Mutations at the interface of a minibinder and a DUF6891 protein

A helical tyrosine, set between a nonpolar patch and a group of hydrogen-bonding partners, marked the binding site on the target, a DUF6891 domain-containing protein from Mycobacteriales. All structures and binding effects described here were computed, and none was measured.

Target sequence: MGSRFTQQNSQVPERLRDGTLVRKLPDDMVRAASLLVYPGYFTAARVAEVLETAGATRAEARDAVRAARTNYQAHLDRSEGDGDWVRFDAACEAIATQGILVRHNFTCCRTCADAEIGDDRTDEWGYVFFTQQDAETLAYAEASVYLGYGSFGPSPSIDPAELASAHGDDARMSELYERTFDDLAAAITSALDAQGLRYDWDGDTGTRIQVVGMDWRRPLPDDRDAAEPGPTIEPRRRGFGFRL

Starting binder sequence: DWFEFQLRKLVKKFIKNLREDAERGKIPPKLAKFAIKVAERFLENNPADSKSPKRLMDLLKEELEKLGDKVSEEEKEYILEVFGESLQESQGER

The binder had 94 residues, and every residue numbered above 100 below belongs to the target. At the start, the tyrosine, Y177, contacted W2, F5, Q6 and K9 of the binder's first helix. Binder helix 3 faced the acidic stretch around E116 and D119, while helix 4 reached R110, D114, Y127 and F181. Each mutant was built on and compared with the best design so far, called the current lead.

The G84L/Q91L mutant ranked worse than the starting design. In helix 4, L84 rested against T111, which the glycine had only grazed. Q91 had hydrogen-bonded to Y127 and contacted F181, whereas leucine, whose side chain cannot form that bond, lay against D114. The binder shifted, with Q6 gaining a hydrogen bond to Y177 and W2 losing contact with L163. Either mutation could have been responsible.

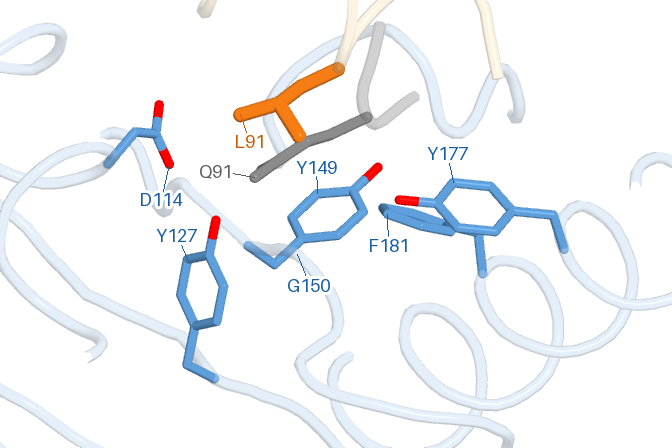
Q91L near target D114, Y127 and F181, with the old side chain in gray, the new one in orange and target residues in blue. Here and below, any dashes link polar atoms that lie close in one sampled model; the discussion ignores those that don't recur across predictions.

Computed binding went down with D1N/G84F/L87M. The N-terminal D1 had lightly touched H167 and M173, G84 had lain near T111, and L87 had rested on D114. The mutant could not be placed reliably on the target, so its contacts were unknown. A phenyl ring in place of glycine may have crowded helix 4.

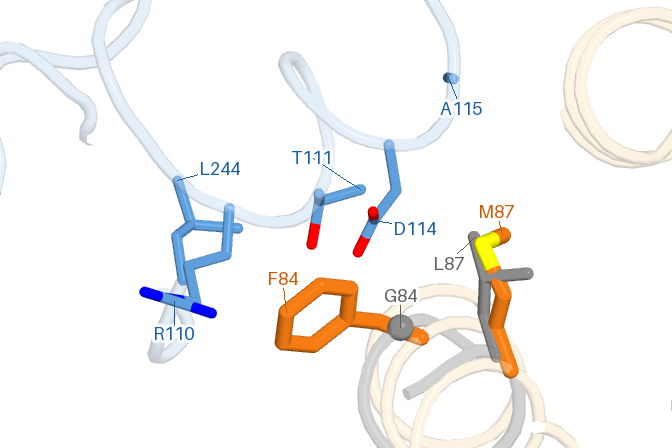
G84F and L87M with target R110, T111, D114 and A115.

F5W/K54V/Q88Y was predicted to bind more weakly. F5 had lain across D170, M173, S174 and Y177, K54 against A115, E116 and D119, and Q88 against R110. No dependable arrangement emerged for the mutant. Removing a positive charge beside two target carboxylates was one possible cost, but three helices had changed together.

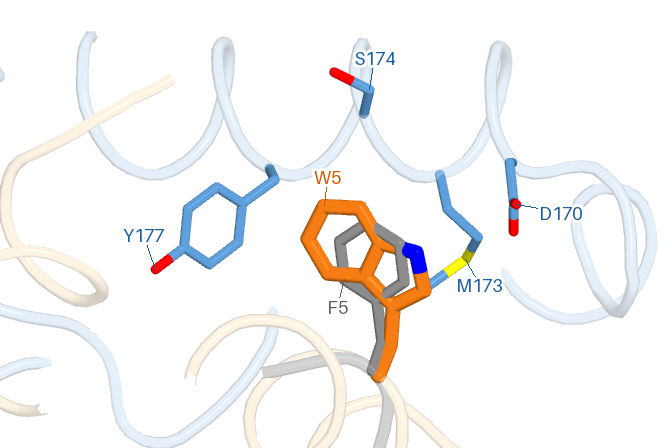
F5W beside target D170, M173, S174 and Y177.

E62K/Q91L left computed binding about the same and was not kept. Position 62 in helix 3 made no persistent target contact with either charge. L91 gave up the hydrogen bond to Y127 and only skimmed the surrounding residues. In the shifted complex, however, binder E93 gained a salt bridge to R110 and hydrogen bonds to the Y149 backbone, which may have offset the loss.

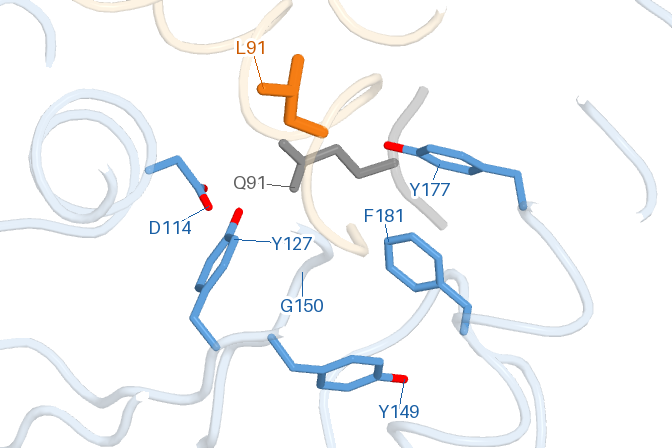
Q91L among target Y127, Y149, G150, Y177 and F181.

F5R/G84H ranked far worse. It replaced the aromatic ring lying on M173 and Y177 with a flexible, charged side chain and added bulk beside T111. Arginine could in principle have paired with D170, but the modelled complex was too uncertain to show any new contacts. Lost aromatic packing was a plausible contributor.

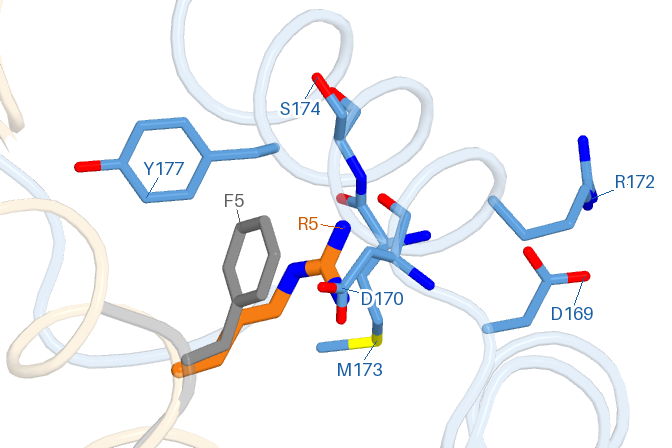
F5R, overlaid on the earlier design's pose, with target D170, M173 and Y177.

With D1Q/W2F/K54A, computed binding fell. Q1 gained a hydrogen bond to the L163 backbone and leaned on H167. F2 kept most of the tryptophan's nonpolar contacts but lost L176 and, lacking an indole NH, the hydrogen bond to S151. A54 scarcely reached A115 and D119. As the binder moved, S50 met R121, and Q91 exchanged its bond to Y127 for one to the S151 backbone. The gains apparently did not compensate for the smaller side chains at positions 2 and 54.

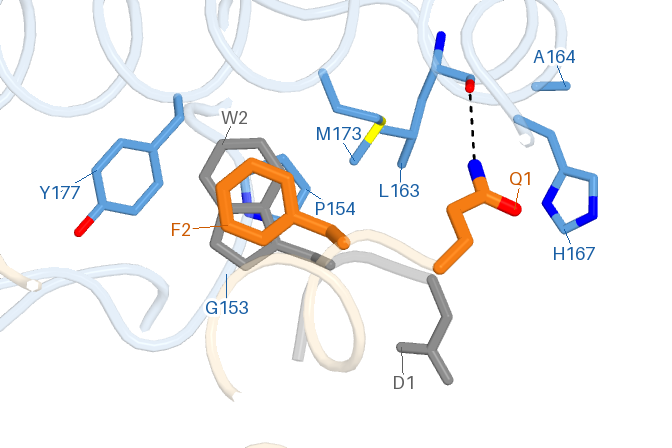
W2F and D1Q with target P154, L163, H167, M173 and Y177.

The W2M/K54E/S90E mutant was predicted to bind far more weakly, and its position on the target was unresolved. Methionine offered neither the broad ring that W2 had set against G153, P154, L163, M173, L176, Y177 and T180 nor a donor for S151. Glutamate at position 54 may also have been repelled by E116 and D119. S90, in helix 4, had only brushed Y177.

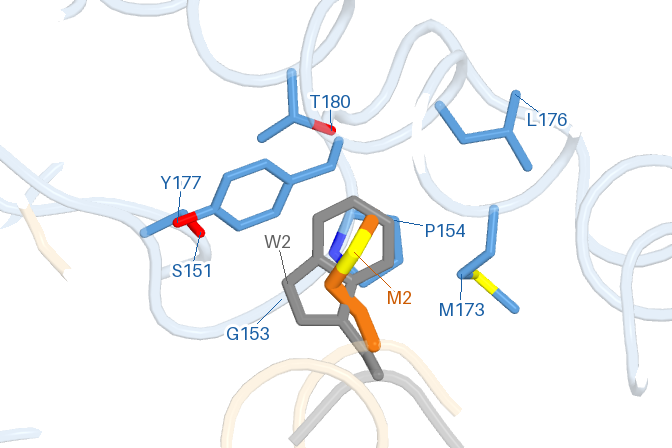
W2M among target S151, P154, M173, L176, Y177 and T180.

G84L/Q88W ranked worse. Both mutations enlarged helix 4 where it had approached T111 and R110. Tryptophan can stack against arginine, but no trustworthy model of the complex was obtained to support such a contact. The result was compatible with limited room along this face.

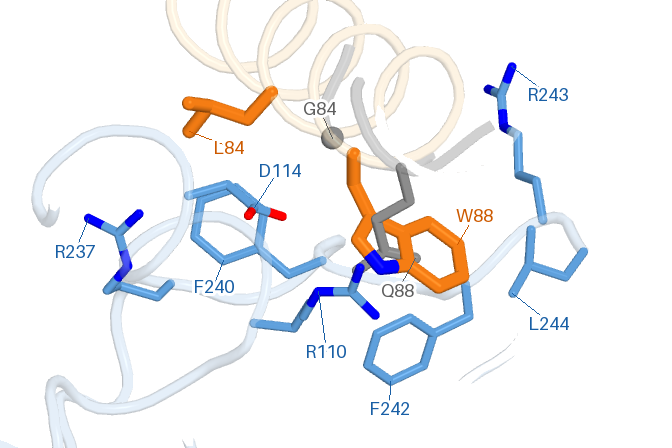
Q88W and G84L with target R110, D114, F240 and F242.

Computed binding dropped sharply with F5A/L87I, which also had no well-defined placement. Alanine removed the ring that had covered the target helix from D170 to Y177, while isoleucine changed only the branching of the side chain next to D114. The missing ring seemed the likelier cause, although neither mutation was tested alone.

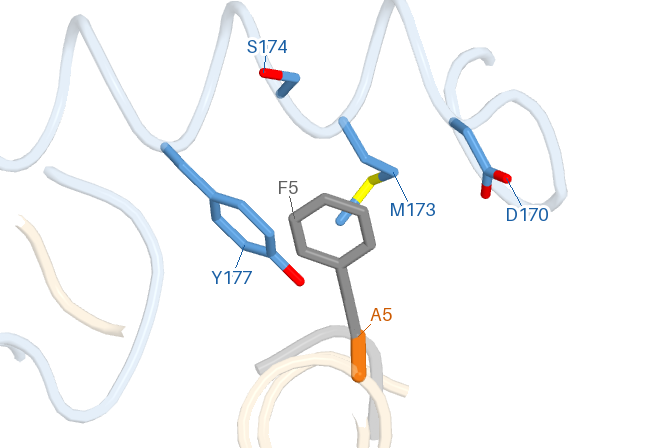
F5A opposite target D170, M173, S174 and Y177.

L87I/Q88R/E93Q ranked better and replaced the starting design as the current lead. I87 retained the contact with D114 and added A115. R88 stayed against R110, despite their like charges, and formed a salt bridge to D114. In the C-terminal loop, Q93 hydrogen-bonded to the T205 backbone, whereas E93 had merely grazed Y177. The binder also shifted, gaining a salt bridge from K54 to D119 and hydrogen bonds from Q91 and R94 to the backbones of S151 and G206. The benefit may have been spread over these polar contacts.

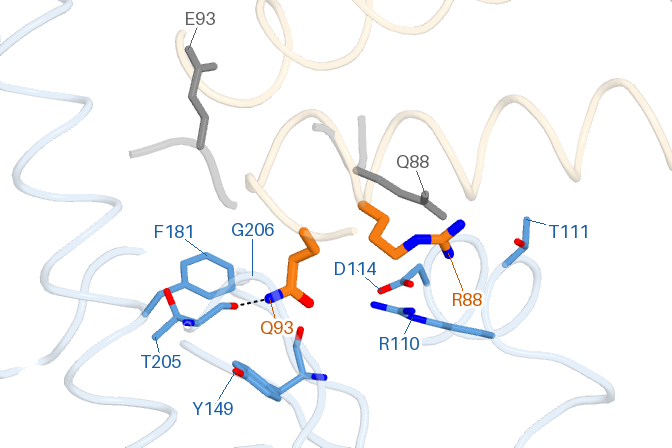
Q88R and E93Q with target R110, D114, Y149, T205 and G206.

For W2I/E75F/Y78S, predicted binding was far weaker than for the current lead. E75 and Y78, in helix 4, had made no lasting target contact, while W2 had filled the nonpolar pocket and hydrogen-bonded to Y177. The mutant could not be positioned with confidence. A short, branched isoleucine probably filled the pocket poorly, though the other mutations could have disturbed the binder's own fold.

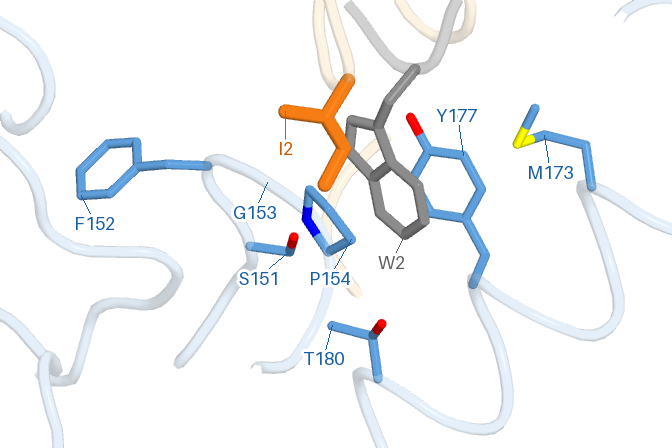
W2I, overlaid on the earlier design's pose, with target S151, P154, M173 and Y177.

R24F/R94Y ranked far worse. Position 24 in helix 1 had no stable target contact before or after. The terminal Y94 kept both hydrogen bonds that the R94 backbone had made, to R110 and G206, and the shifted binder added a backbone bond between K54 and A115. These contacts did not explain the decline. Both mutations removed positive charge from a binder facing an acidic target, which may have mattered.

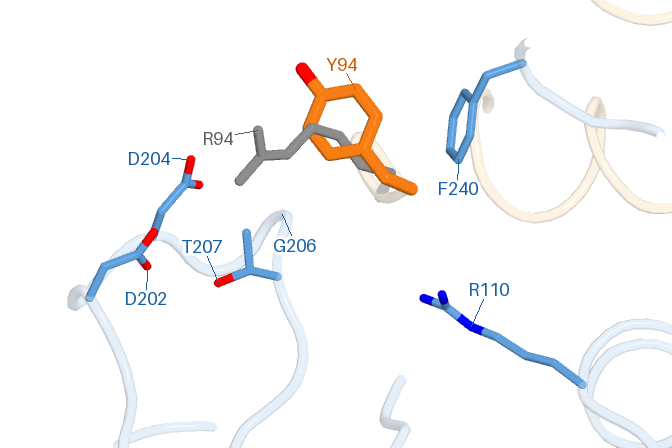
R94Y near target R110, D202, D204 and G206.

Computed binding went up with F5W/K51N/K54Q, and all three mutations were carried forward. W5 preserved the aromatic contact with M173 and Y177, touched S174, and hydrogen-bonded to D170, which a phenylalanine side chain cannot do. In helix 3, N51 bonded to R121, where K51 had lacked a regular partner. Q54 replaced the salt bridge to D119 with a hydrogen bond and contacted G118. Binder F3 also reached P154, and S50 bonded to R121. Since F5W had appeared in a mutant that ranked worse, the accompanying changes evidently mattered.

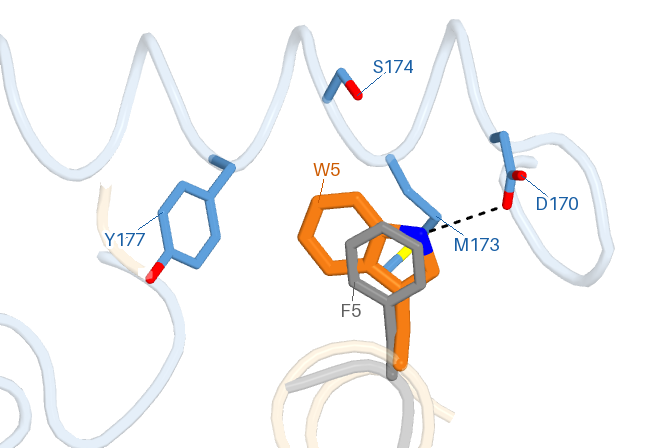
F5W with target D170, M173, S174 and Y177.

M57R/E85I/I87L ranked about level with the current lead, which was retained. R57 in helix 3 kept the methionine's contact with A115 but lost E116, forming no salt bridge despite the nearby acids. I85 sat more closely on T111 than the glutamate had, while L87 loosened the contact with D114. Small gains and losses may have cancelled as the binder moved.

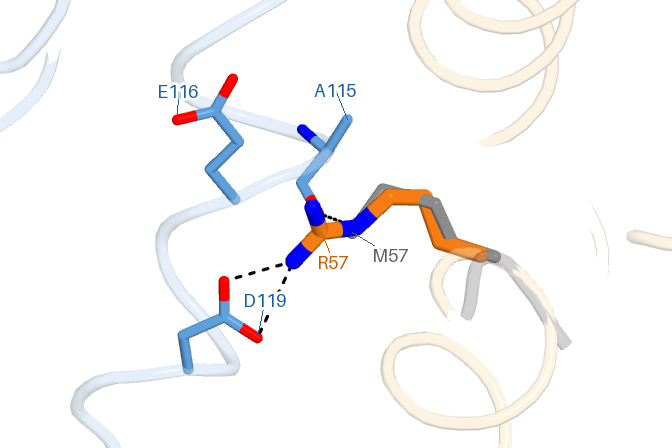
M57R beside target A115, E116 and D119.

The F3M/I15A mutant was predicted to bind more tightly and became the current lead. In helix 1, F3 had rested on P154, whereas the more flexible methionine lay against R121 and F152. The binder resettled, with W2 regaining its hydrogen bond to S151 and S50 bonding to the G118 backbone. S50 and N51 lost their bonds to R121, and Q54 drew away from G118. Position 15 had no sustained target contact in either form, but an indirect effect through helix packing could not be excluded.

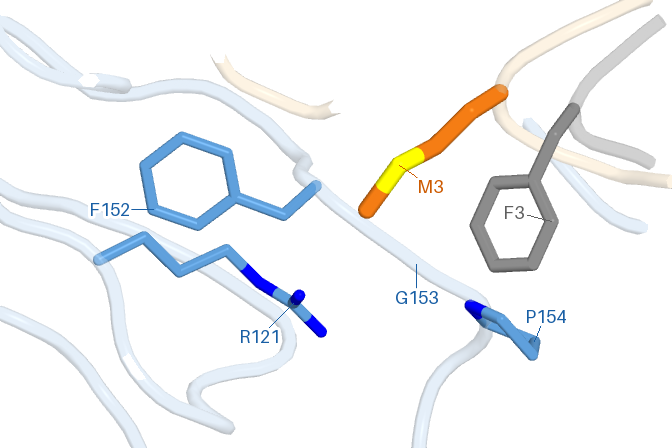
F3M near target R121, F152, G153 and P154.

M3E/R88N sent computed binding steeply down. E3 formed a salt bridge with R121 in place of the methionine's packing against R121 and F152. N88 still touched R110 and removed the close pairing of positive charges. Elsewhere, S90 and Q93 gained contacts, but S50 lost its packing with G118 and R121, and Q91 its bond to Y127. Those losses may have outweighed two changes that looked favorable by local charge alone.

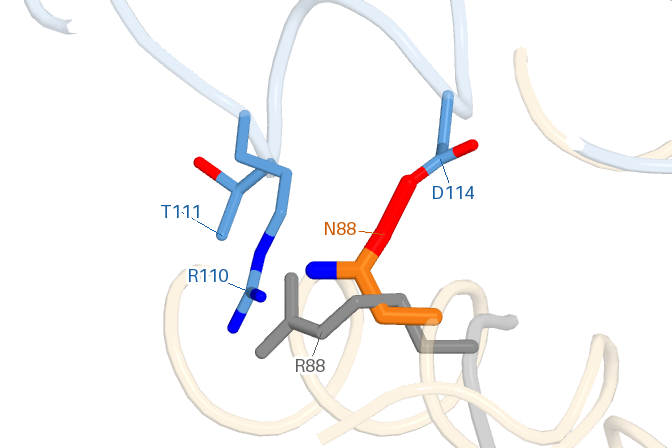
R88N with target R110, T111 and D114.

N51F/G84A ranked worse and was not kept. N51 had lain against D119, but phenylalanine found no consistent partner. A84 contacted T111 and A115, Q54 returned to G118, and R88 recovered its salt bridge to D114. In helix 1, however, W2 lost its bond to S151, and M3 left R121 and F152. A closer fit along helix 4 may have come at the expense of helix 1.

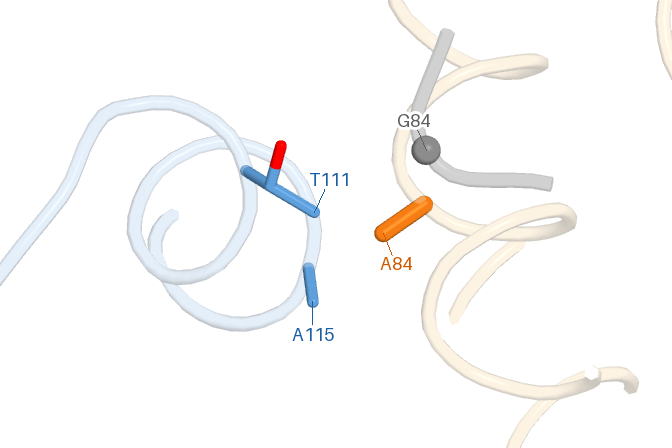
G84A next to target T111 and A115.

The best design overall was the one produced by F3M/I15A. It carried F3M/F5W/I15A/K51N/K54Q/L87I/Q88R/E93Q, ranked far better than the start, and had a confidently predicted interface.

Final binder sequence: DWMEWQLRKLVKKFAKNLREDAERGKIPPKLAKFAIKVAERFLENNPADSNSPQRLMDLLKEELEKLGDKVSEEEKEYILEVFGESIRESQGQR

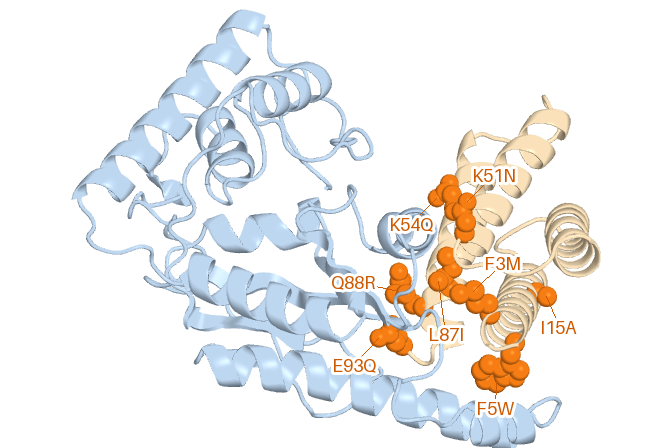
The whole final complex, with the target in pale blue, the binder in pale orange and side chains that differ from the start as orange spheres.

The predictions favored a binder anchored by helix 1 around target Y177. Tryptophan at position 2 filled the pocket lined by P154, L163, M173, L176 and T180 and hydrogen-bonded to S151. Position 5 appeared to need an aromatic ring, with tryptophan adding a bond to D170. Methionine at position 3 covered R121 and F152, and Q6 bonded to Y177 and the S151 backbone.

Elsewhere, the favored interface was largely polar. Neutral S50, N51 and Q54 lined the target from A115 to R121, with nonpolar M57 and I87 over A115 and R88 beside R110. Q91 bonded to Y127 and the S151 backbone, and Q93 to the backbones of Y149 and T205. R94 paired with D204 while its backbone engaged R110 and G206.

The predictions disfavored mutants with smaller residues at position 2, nonaromatic residues at position 5, anything larger than glycine at position 84, or valine, alanine or glutamate at position 54. The same held for those that replaced M3 and R88 together or removed R94. Because mutations always came in groups, each preference remained an inference. Overall, the models favored adding polar contacts while preserving the packing of helix 1.